# Minibinder design against a Bacteroidales Pvc16 N-terminal domain-containing protein

The target was a Pvc16 N-terminal domain-containing protein from Bacteroidales.

Target sequence: MIRKILTYYAGRLDEYLGRTHRQPEGLAMVGLIGTAAEETPNKLVVSLVNLEKEATGDSVYMRSTSGNYAGTLAPLLLNMHIMLAAVYESKRYADSLSVLSDTLEFIQSMPRFETEGHRYTVELVPMSTMDLHNIWTTMGGQYHPSVICKVRGLVIDSGTLVSGSTAAQGNEVSV

Starting binder sequence: SPEAEALVAILVALIRRTAEVERIGGPGAERELRELNRMRNFYSIQLLRAMFEDEEREEAEEANS

Predicted starting complex, target first:
Amino acid sequence: MIRKILTYYAGRLDEYLGRTHRQPEGLAMVGLIGTAAEETPNKLVVSLVNLEKEATGDSVYMRSTSGNYAGTLAPLLLNMHIMLAAVYESKRYADSLSVLSDTLEFIQSMPRFETEGHRYTVELVPMSTMDLHNIWTTMGGQYHPSVICKVRGLVIDSGTLVSGSTAAQGNEVSV
Amino acid sequence: SPEAEALVAILVALIRRTAEVERIGGPGAERELRELNRMRNFYSIQLLRAMFEDEEREEAEEANS
Repeated sequence: MIRKILTYYAGRLDEYLGRTHRQPEGLAMVGLIGTAAEETPNKLVVSLVNLEKEATGDSVYMRSTSGNYAGTLAPLLLNMHIMLAAVYESKRYADSLSVLSDTLEFIQSMPRFETEGHRYTVELVPMSTMDLHNIWTTMGGQYHPSVICKVRGLVIDSGTLVSGSTAAQGNEVSV
Repeated sequence: SPEAEALVAILVALIRRTAEVERIGGPGAERELRELNRMRNFYSIQLLRAMFEDEEREEAEEANS
């Protein structure tokens, strides 16, 4: 599910960049960054860097480690933090900035998307110096121009990761 | 896969602990929140790695069947 969401978003970004750069594909991908990558792809890489709880409607989730609510469990709403990094060879730094600028335009142009019947929103997240440092340190390797986005719409029900609001009763549609 | 499922469980536990620390507050909460954030970051990266490994395994099994 998470991989499918990232693949869809990266595919839409790749289409956007392809029109701008007259290259039909291969400008964006889902991938690992830092020491997990064998070579510099010269692409915009979409990667998962954090999961956090959405700040609303959630006091019931916090009661017990053992699940003291025997009748029903309320769903856990998650925000997914993704890094959009222009991972280019240093001799192509100007290209990396151009691609990142176009990526920022794309983010603003598509703040919402739907895939597999589930709706998601995307917004830029202010990066603290500490958070940026920690992320690149954990991934290892050389820093590259990047931004962090928050993707809203992930739902976990009973410890099973689900997407959108389809987990309850199996027939619910969210707008 | 069992690895990806275990990582999701770890992340859910970290997410719930983060919310609990935010609610309670008190001395040391800011430091604990930073540590929890680093752990969520680390395990999120491992989850993506496990998903790529699952895809490679599935492709190998299809090629052999």

All structures and binding effects here are model predictions, and experiments might show something different.

## The second helix against the target's N50 strand

The first variant carried R40M, in the binder's second helix. R40 had formed hydrogen bonds with target N50 and the backbone of target L51, both on a strand. Against the starting design, the variant lost heavily on predicted affinity and was set aside. It could not be placed on the target with confidence. Methionine has a long side chain but no hydrogen-bond donor on it, so the link to the strand was probably broken.

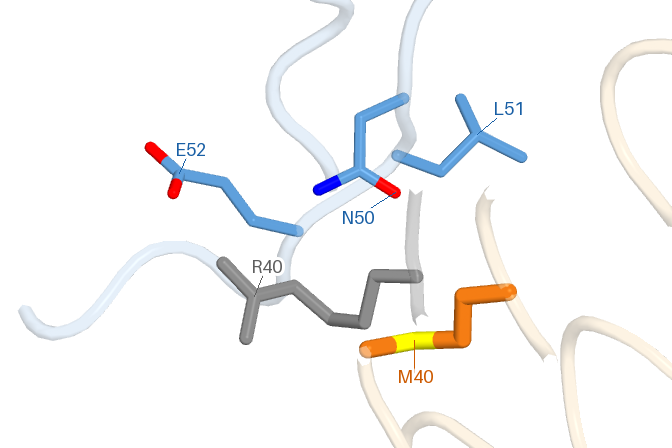
R40M beside target N50, L51 and E52, with the old side chain in gray, the new one in orange and target residues in blue. These views use one predicted model apiece and draw its polar contacts as dashes; some don't hold up in repeat predictions, and the text doesn't count them.

The next variant combined N41F and S44Y on the same helix. Binder N41 had hydrogen-bonded to the target's V49 backbone and T138, while binder S44 lay against target L48, V49 and N50 and bonded to the L51 backbone. With both mutations, the binder was expected to bind far less tightly, and neither was kept. No reliable binding pose emerged. The aromatic rings may have crowded a closely fitting surface, though their separate effects could not be told apart.

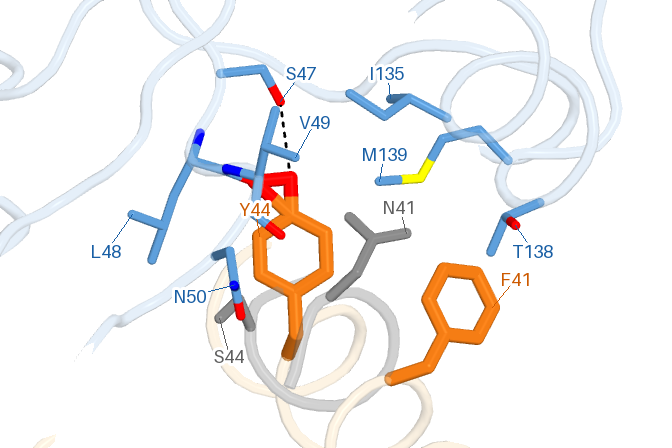
N41F and S44Y with target residues S47 to N50, I135, T138 and M139.

R40W again replaced the binder arginine that reached target N50 and the L51 backbone. It amounted to a large downgrade in predicted binding, so the starting design stood. The bound arrangement was uncertain. Tryptophan can donate a hydrogen bond, but its rigid, uncharged ring was probably a poor substitute for a flexible chain with a charged tip.

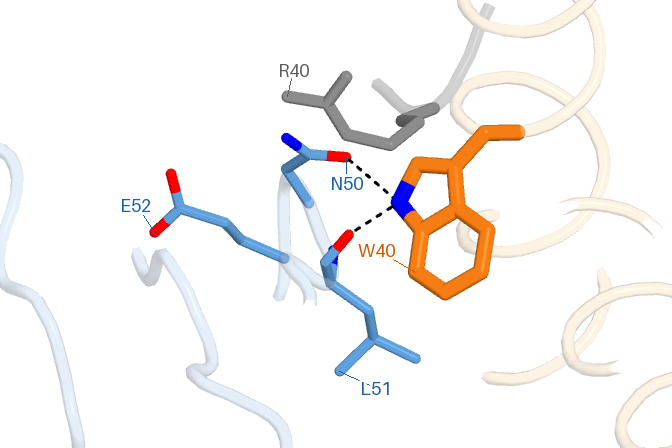
R40W next to target N50, L51 and E52.

## The first helix and the far end of the second

R23I changed a residue in the binder's first helix that had no consistent contact with the target. Modeling suggested that the binder retained about the same affinity, and the mutation was not adopted. The isoleucine only grazed target S59, apparently burying too little surface to matter.

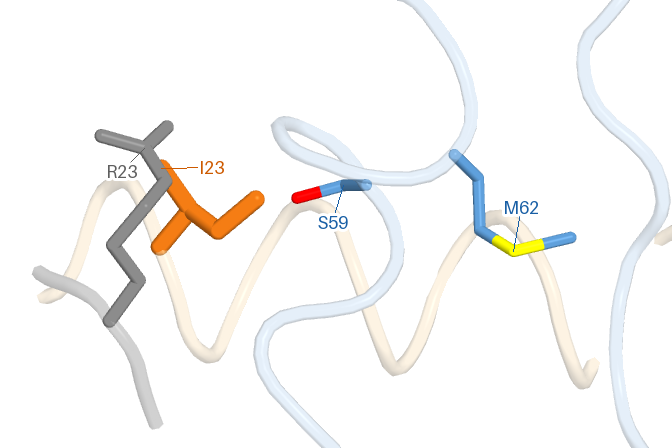
R23I with target S59 and M62.

L48N and E55Q were made together, toward the end of the second helix. Binder L48 had nestled against target L32, S47 and L48, and binder E55 had formed a salt bridge with target R3. The predicted verdict was a loss, and the pair was dropped. The variant had no dependable pose. One mutation put a polar amide into a largely hydrophobic contact and the other removed a paired charge, so either or both could have been responsible.

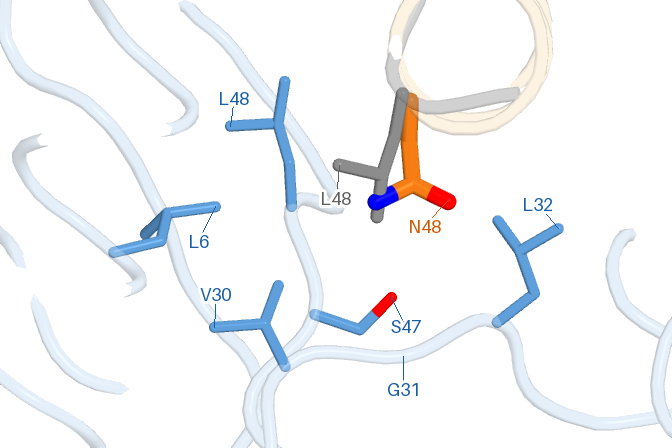
L48N, overlaid on the earlier design's pose, among target L6, V30, G31, L32, S47 and L48.

In the first helix, I15R replaced an isoleucine that rested against target L51, E52, K53 and L78. Compared with the best design so far, still the starting sequence, this variant fell far behind on computed affinity and was discarded. Its position on the target was unresolved. A long, charged side chain likely fitted poorly against the target's leucines, and target K53 may have repelled it.

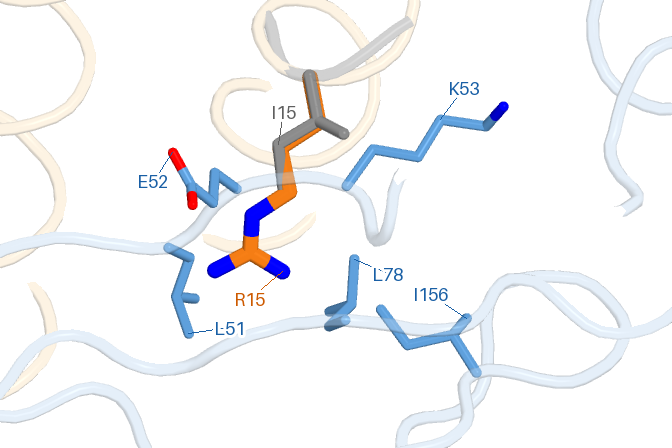
I15R, superimposed on the earlier design's pose, with target L51, E52, K53, L78 and I156.

## Between the target's strand and its T138 helix

Another variant paired N41I with M51E. Binder N41 had hydrogen-bonded to the target's V49 backbone and T138, and binder M51 had leaned on target I2 and R3. With these mutations, the binder was expected to bind more tightly, and the variant became the best design so far.

Binder I41 now sat against target N50 and I135, while binder E51 touched target R3 and hydrogen-bonded to its backbone. Elsewhere, binder L11 lost contact with target L51. Isoleucine may have offered target I135 a better hydrophobic partner, and glutamate generally suits the start of a helix, where backbone NH groups are exposed. Neither mutation was tested alone, so the credit belonged to the pair.

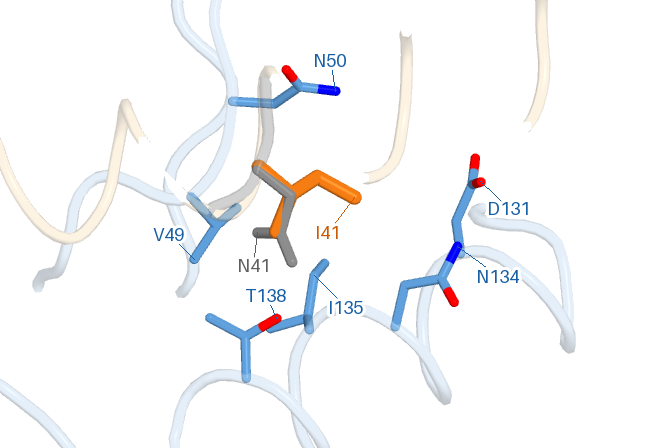
N41I among target V49, N50, D131, N134, I135 and T138.

On that new background, S44L replaced the binder serine that lay against target L48 and N50 and bonded to the L51 backbone. The mutation was a severe downgrade to modeled binding and was not kept. No trustworthy complex was obtained. Leucine, like the tyrosine tried earlier, is much larger than serine, and it also lacks a hydroxyl. The position probably needed a small side chain able to hydrogen-bond at close range.

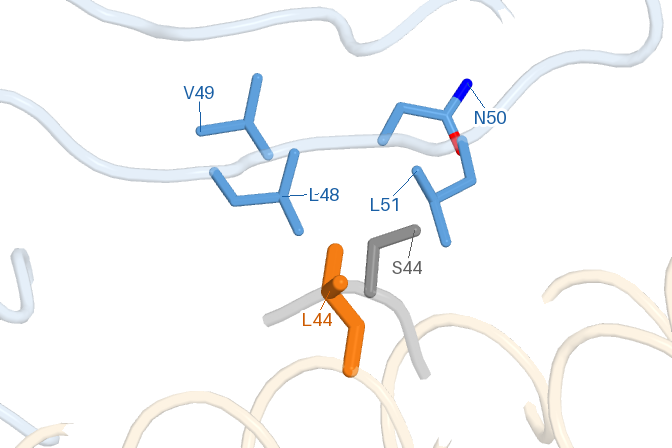
S44L against target L48, V49, N50 and L51.

A19D and F42Y altered both binder helices at once. A19 had only brushed target K53, and F42 had rested on target T138. Modeling indicated that affinity stayed about level, so neither mutation was carried forward. Binder D19 formed a salt bridge with target K53, binder Y42 stayed on target T138, and binder L11 regained its contact with target L51. The added contacts did not translate into a predicted gain.

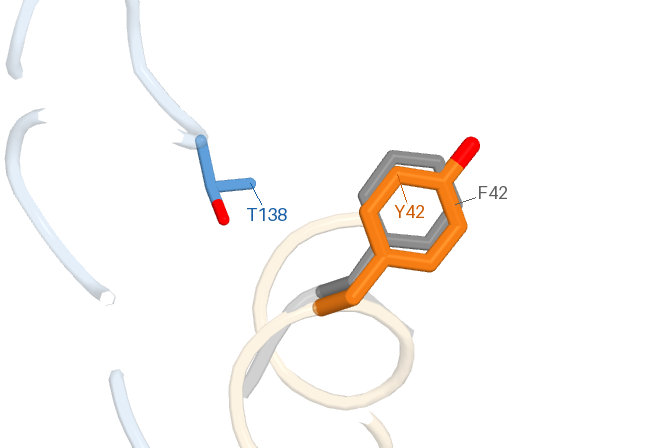
F42Y beside target T138.

## The target's N-terminus and L32 loop

A4R lengthened a side chain near the start of the binder's first helix, where alanine had made no lasting target contact. The computed verdict was a gain, and A4R joined N41I and M51E in the best design so far. The arginine itself only skimmed target M1. However, binder E51 gained hydrogen bonds to the backbone of target M1 and I2, and binder I15 picked up contact with target E52. The benefit may therefore have been indirect, through better seating against the target's N-terminus.

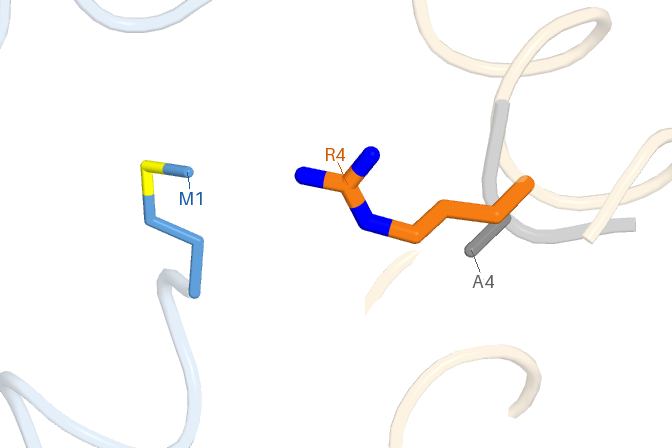
A4R near target M1.

F52L replaced a ring in the second helix that had lain across target R3, V30, G31 and L32. Against the best design so far, the variant won on predicted affinity and took its place. The leucine kept contact with target R3, G31 and L32 but no longer reached V30. The contacts alone did not explain the gain, although a smaller hydrophobic side chain may have fitted the loop more comfortably.

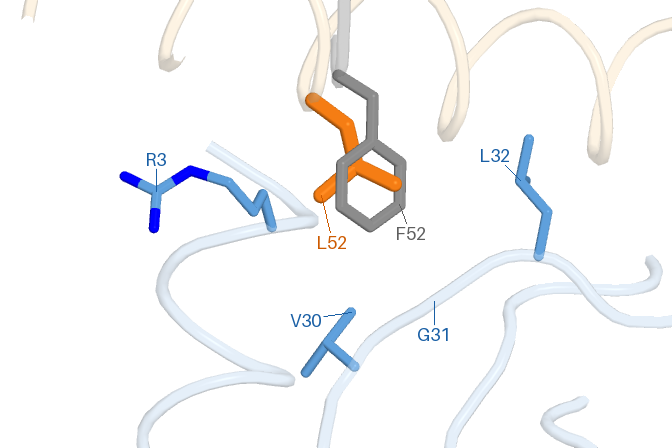
F52L with target R3, V30, G31 and L32.

## Polar contacts from target N50 to K53

N37D introduced a negative charge where binder N37 had hydrogen-bonded to target N50 and D131. With this mutation, the binder was expected to bind about as tightly, and asparagine stayed. The aspartate kept the bond to target N50 but not to D131, as expected of a side chain that could no longer act as a donor. Binder I41 shifted from target N134 to T138, which binder I45 stopped touching. The bond to target D131 thus appeared dispensable.

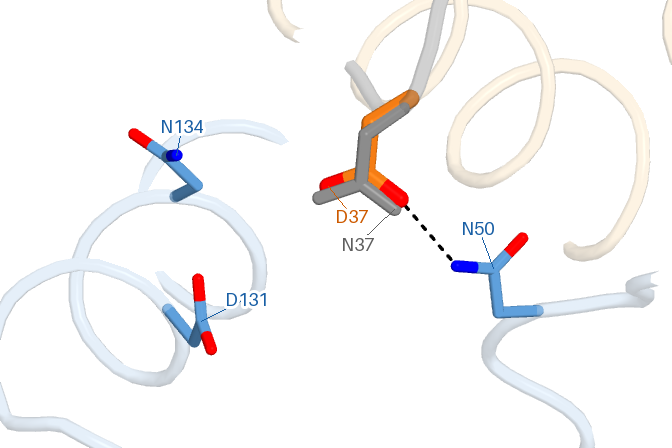
N37D beside target N50, D131 and N134.

A19D was then tried alone, at the binder alanine that lightly touched target K53. It proved a neutral mutation for predicted binding and was left out. Once again the aspartate lay against target K53 and formed a salt bridge. The attraction may have done little more than repay the cost of drawing both charges away from water.

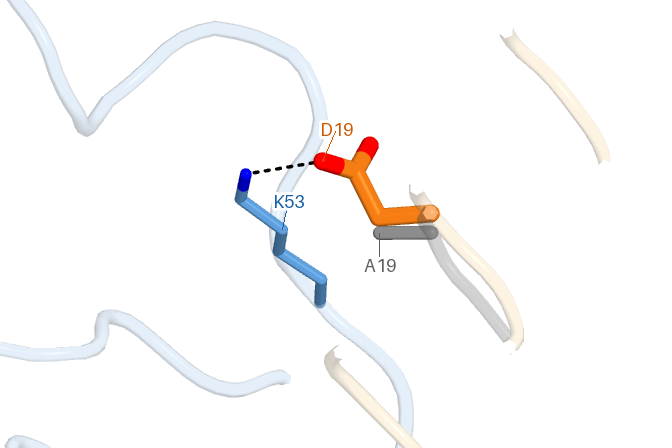
A19D next to target K53.

R40K exchanged one positive residue for another at a binder position whose arginine, by this stage, bonded only to the target's L51 backbone. Modeling suggested that the binder held its affinity, and arginine was retained. Lysine made the same backbone hydrogen bond. Taken with the methionine and tryptophan results on the starting design, this implied that a flexible, positively charged donor mattered more than arginine specifically.

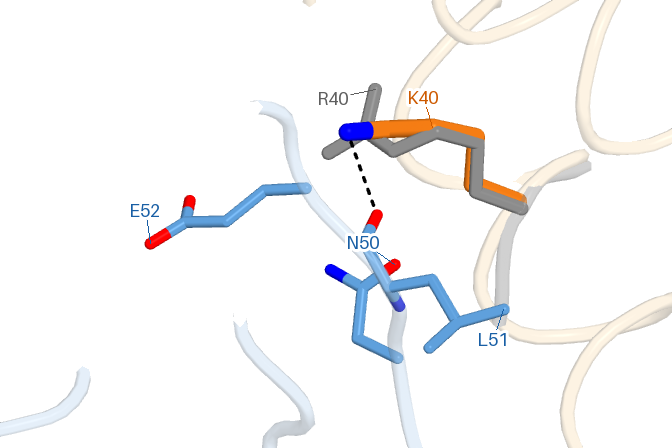
R40K with target N50, L51 and E52.

## Around the edges of the interface

One variant combined R4A, a return to the starting residue, with R49F. Binder R4 had made glancing contact with target M1 and L161, and binder R49 had lain against target L32. The verdict was a predicted loss, so both arginines stayed.

Binder A4 had no persistent contact, while F49 still met target L32. Binder E51 lost its bond to the target's I2 backbone, and binder L52 came away from target L32. Undoing A4R plausibly contributed, since that backbone bond had arrived with it, but the share due to R49F could not be separated.

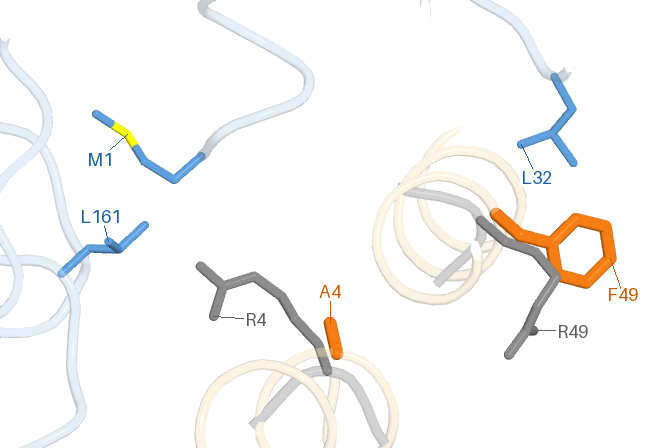
R4A and R49F with target M1, L32 and L161.

F42S removed the binder ring that rested on target T138. The variant roughly tied the best design so far on computed affinity and was not taken up. Serine scarcely reached the threonine. Since the earlier variant containing F42Y had also tied, this aromatic contact seemed to contribute little.

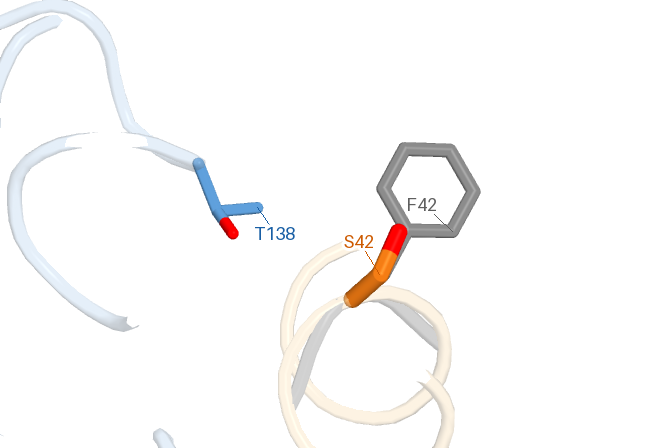
F42S beside target T138.

R38H shortened a side chain in the second helix that leaned on target N134. With histidine there, the binder was expected to bind about as tightly as before, and the design was left unchanged. H38 still touched target N134, although binder I41 no longer did. That contact apparently required neither the length nor the full charge of arginine.

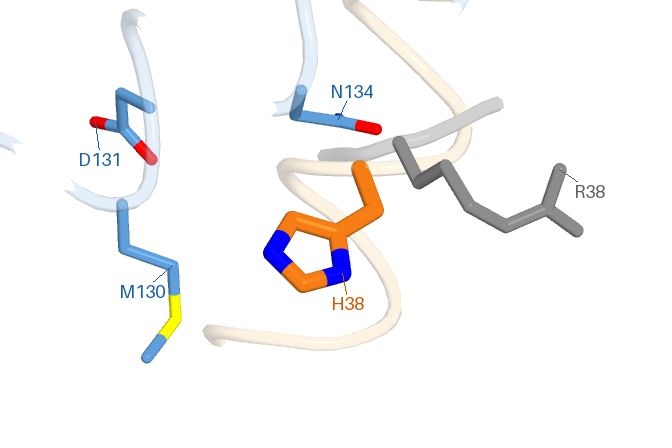
R38H near target M130, D131 and N134.

R4K and E55L came as a pair. Binder R4 had grazed target M1 and L161, while binder E55 had lain against target R3 in a salt bridge. Together they were a major downgrade to predicted binding and were rejected. The variant could not be positioned reliably. Lysine preserved a charge whereas leucine erased one, which made the lost salt bridge the likelier cause. The earlier variant containing E55Q pointed the same way, but neither isolated position 55.

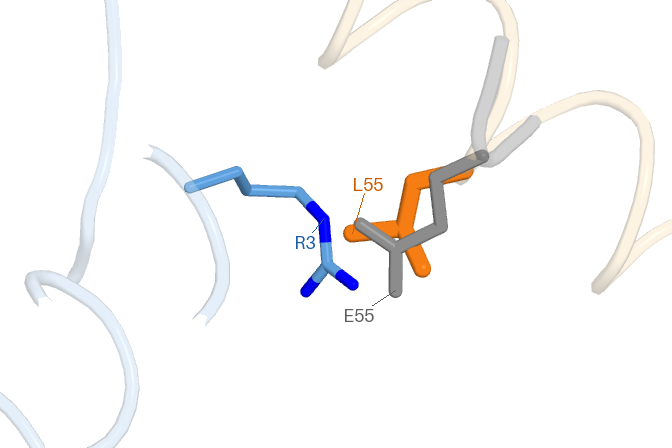
E55L, laid over the earlier design's pose, beside target R3.

R49I put a branched hydrophobic residue in place of the binder arginine that lay against target L32. Modeling suggested that the binder lost affinity, and the mutation was dropped. Isoleucine still touched target L32, but binder L52 lost contact with target G31. Both variants with a hydrophobic residue at position 49 disturbed binder L52, so arginine may have helped seat this part of the helix against the loop.

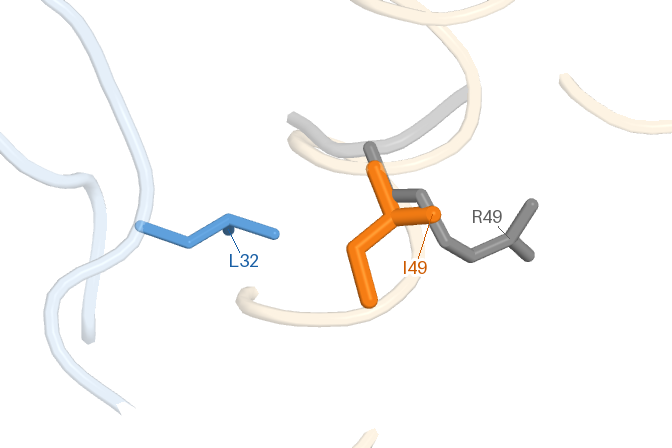
R49I next to target L32.

## The interface as a whole

The best design overall carried A4R, N41I, M51E and F52L. It was predicted to bind far better than the starting design, and its interface was modeled with confidence.

Final binder sequence: SPEREALVAILVALIRRTAEVERIGGPGAERELRELNRMRIFYSIQLLRAELEDEEREEAEEANS

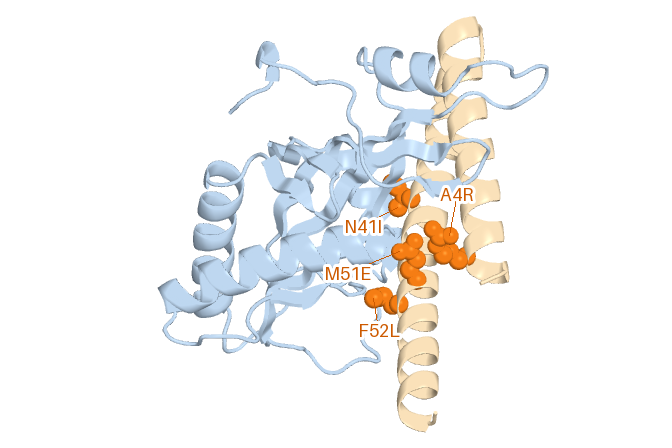
The whole final complex, with the target in pale blue, the binder in pale orange and side chains that differ from the start as orange spheres.

The predictions favored a binder whose second helix ran along the target's S47 to L51 strand and hydrogen-bonded to the L51 backbone. That called for a flexible, positive donor at binder position 40, either arginine or lysine, and a small polar residue, serine, at 44. Hydrophobic contacts surrounded these bonds, with binder I15 on target L51 and L78, binder I41 on target I135, and binder L48 on target V30, L32 and L48. Binder V8, L11, V12 and I45 added further packing but were never varied.

Near the target's N-terminus and L32 loop, the predictions preferred arginine to alanine at binder position 4, arginine to isoleucine at 49, and leucine to phenylalanine at 52. They also favored designs with binder E51 on the backbone of target I2 and R3, and binder E55 paired with target R3. Support for these glutamates, as for binder I41 and L48, came only from paired mutations.

The changes to avoid, on this computed evidence, were methionine or tryptophan at binder position 40, bulk at 44, arginine at 15 and isoleucine at 49, and probably also a polar residue at 48 or loss of the negative charge at 55. Binder positions 19, 23, 37, 38 and 42 tolerated the substitutions tried without a predicted gain, even where a new salt bridge formed.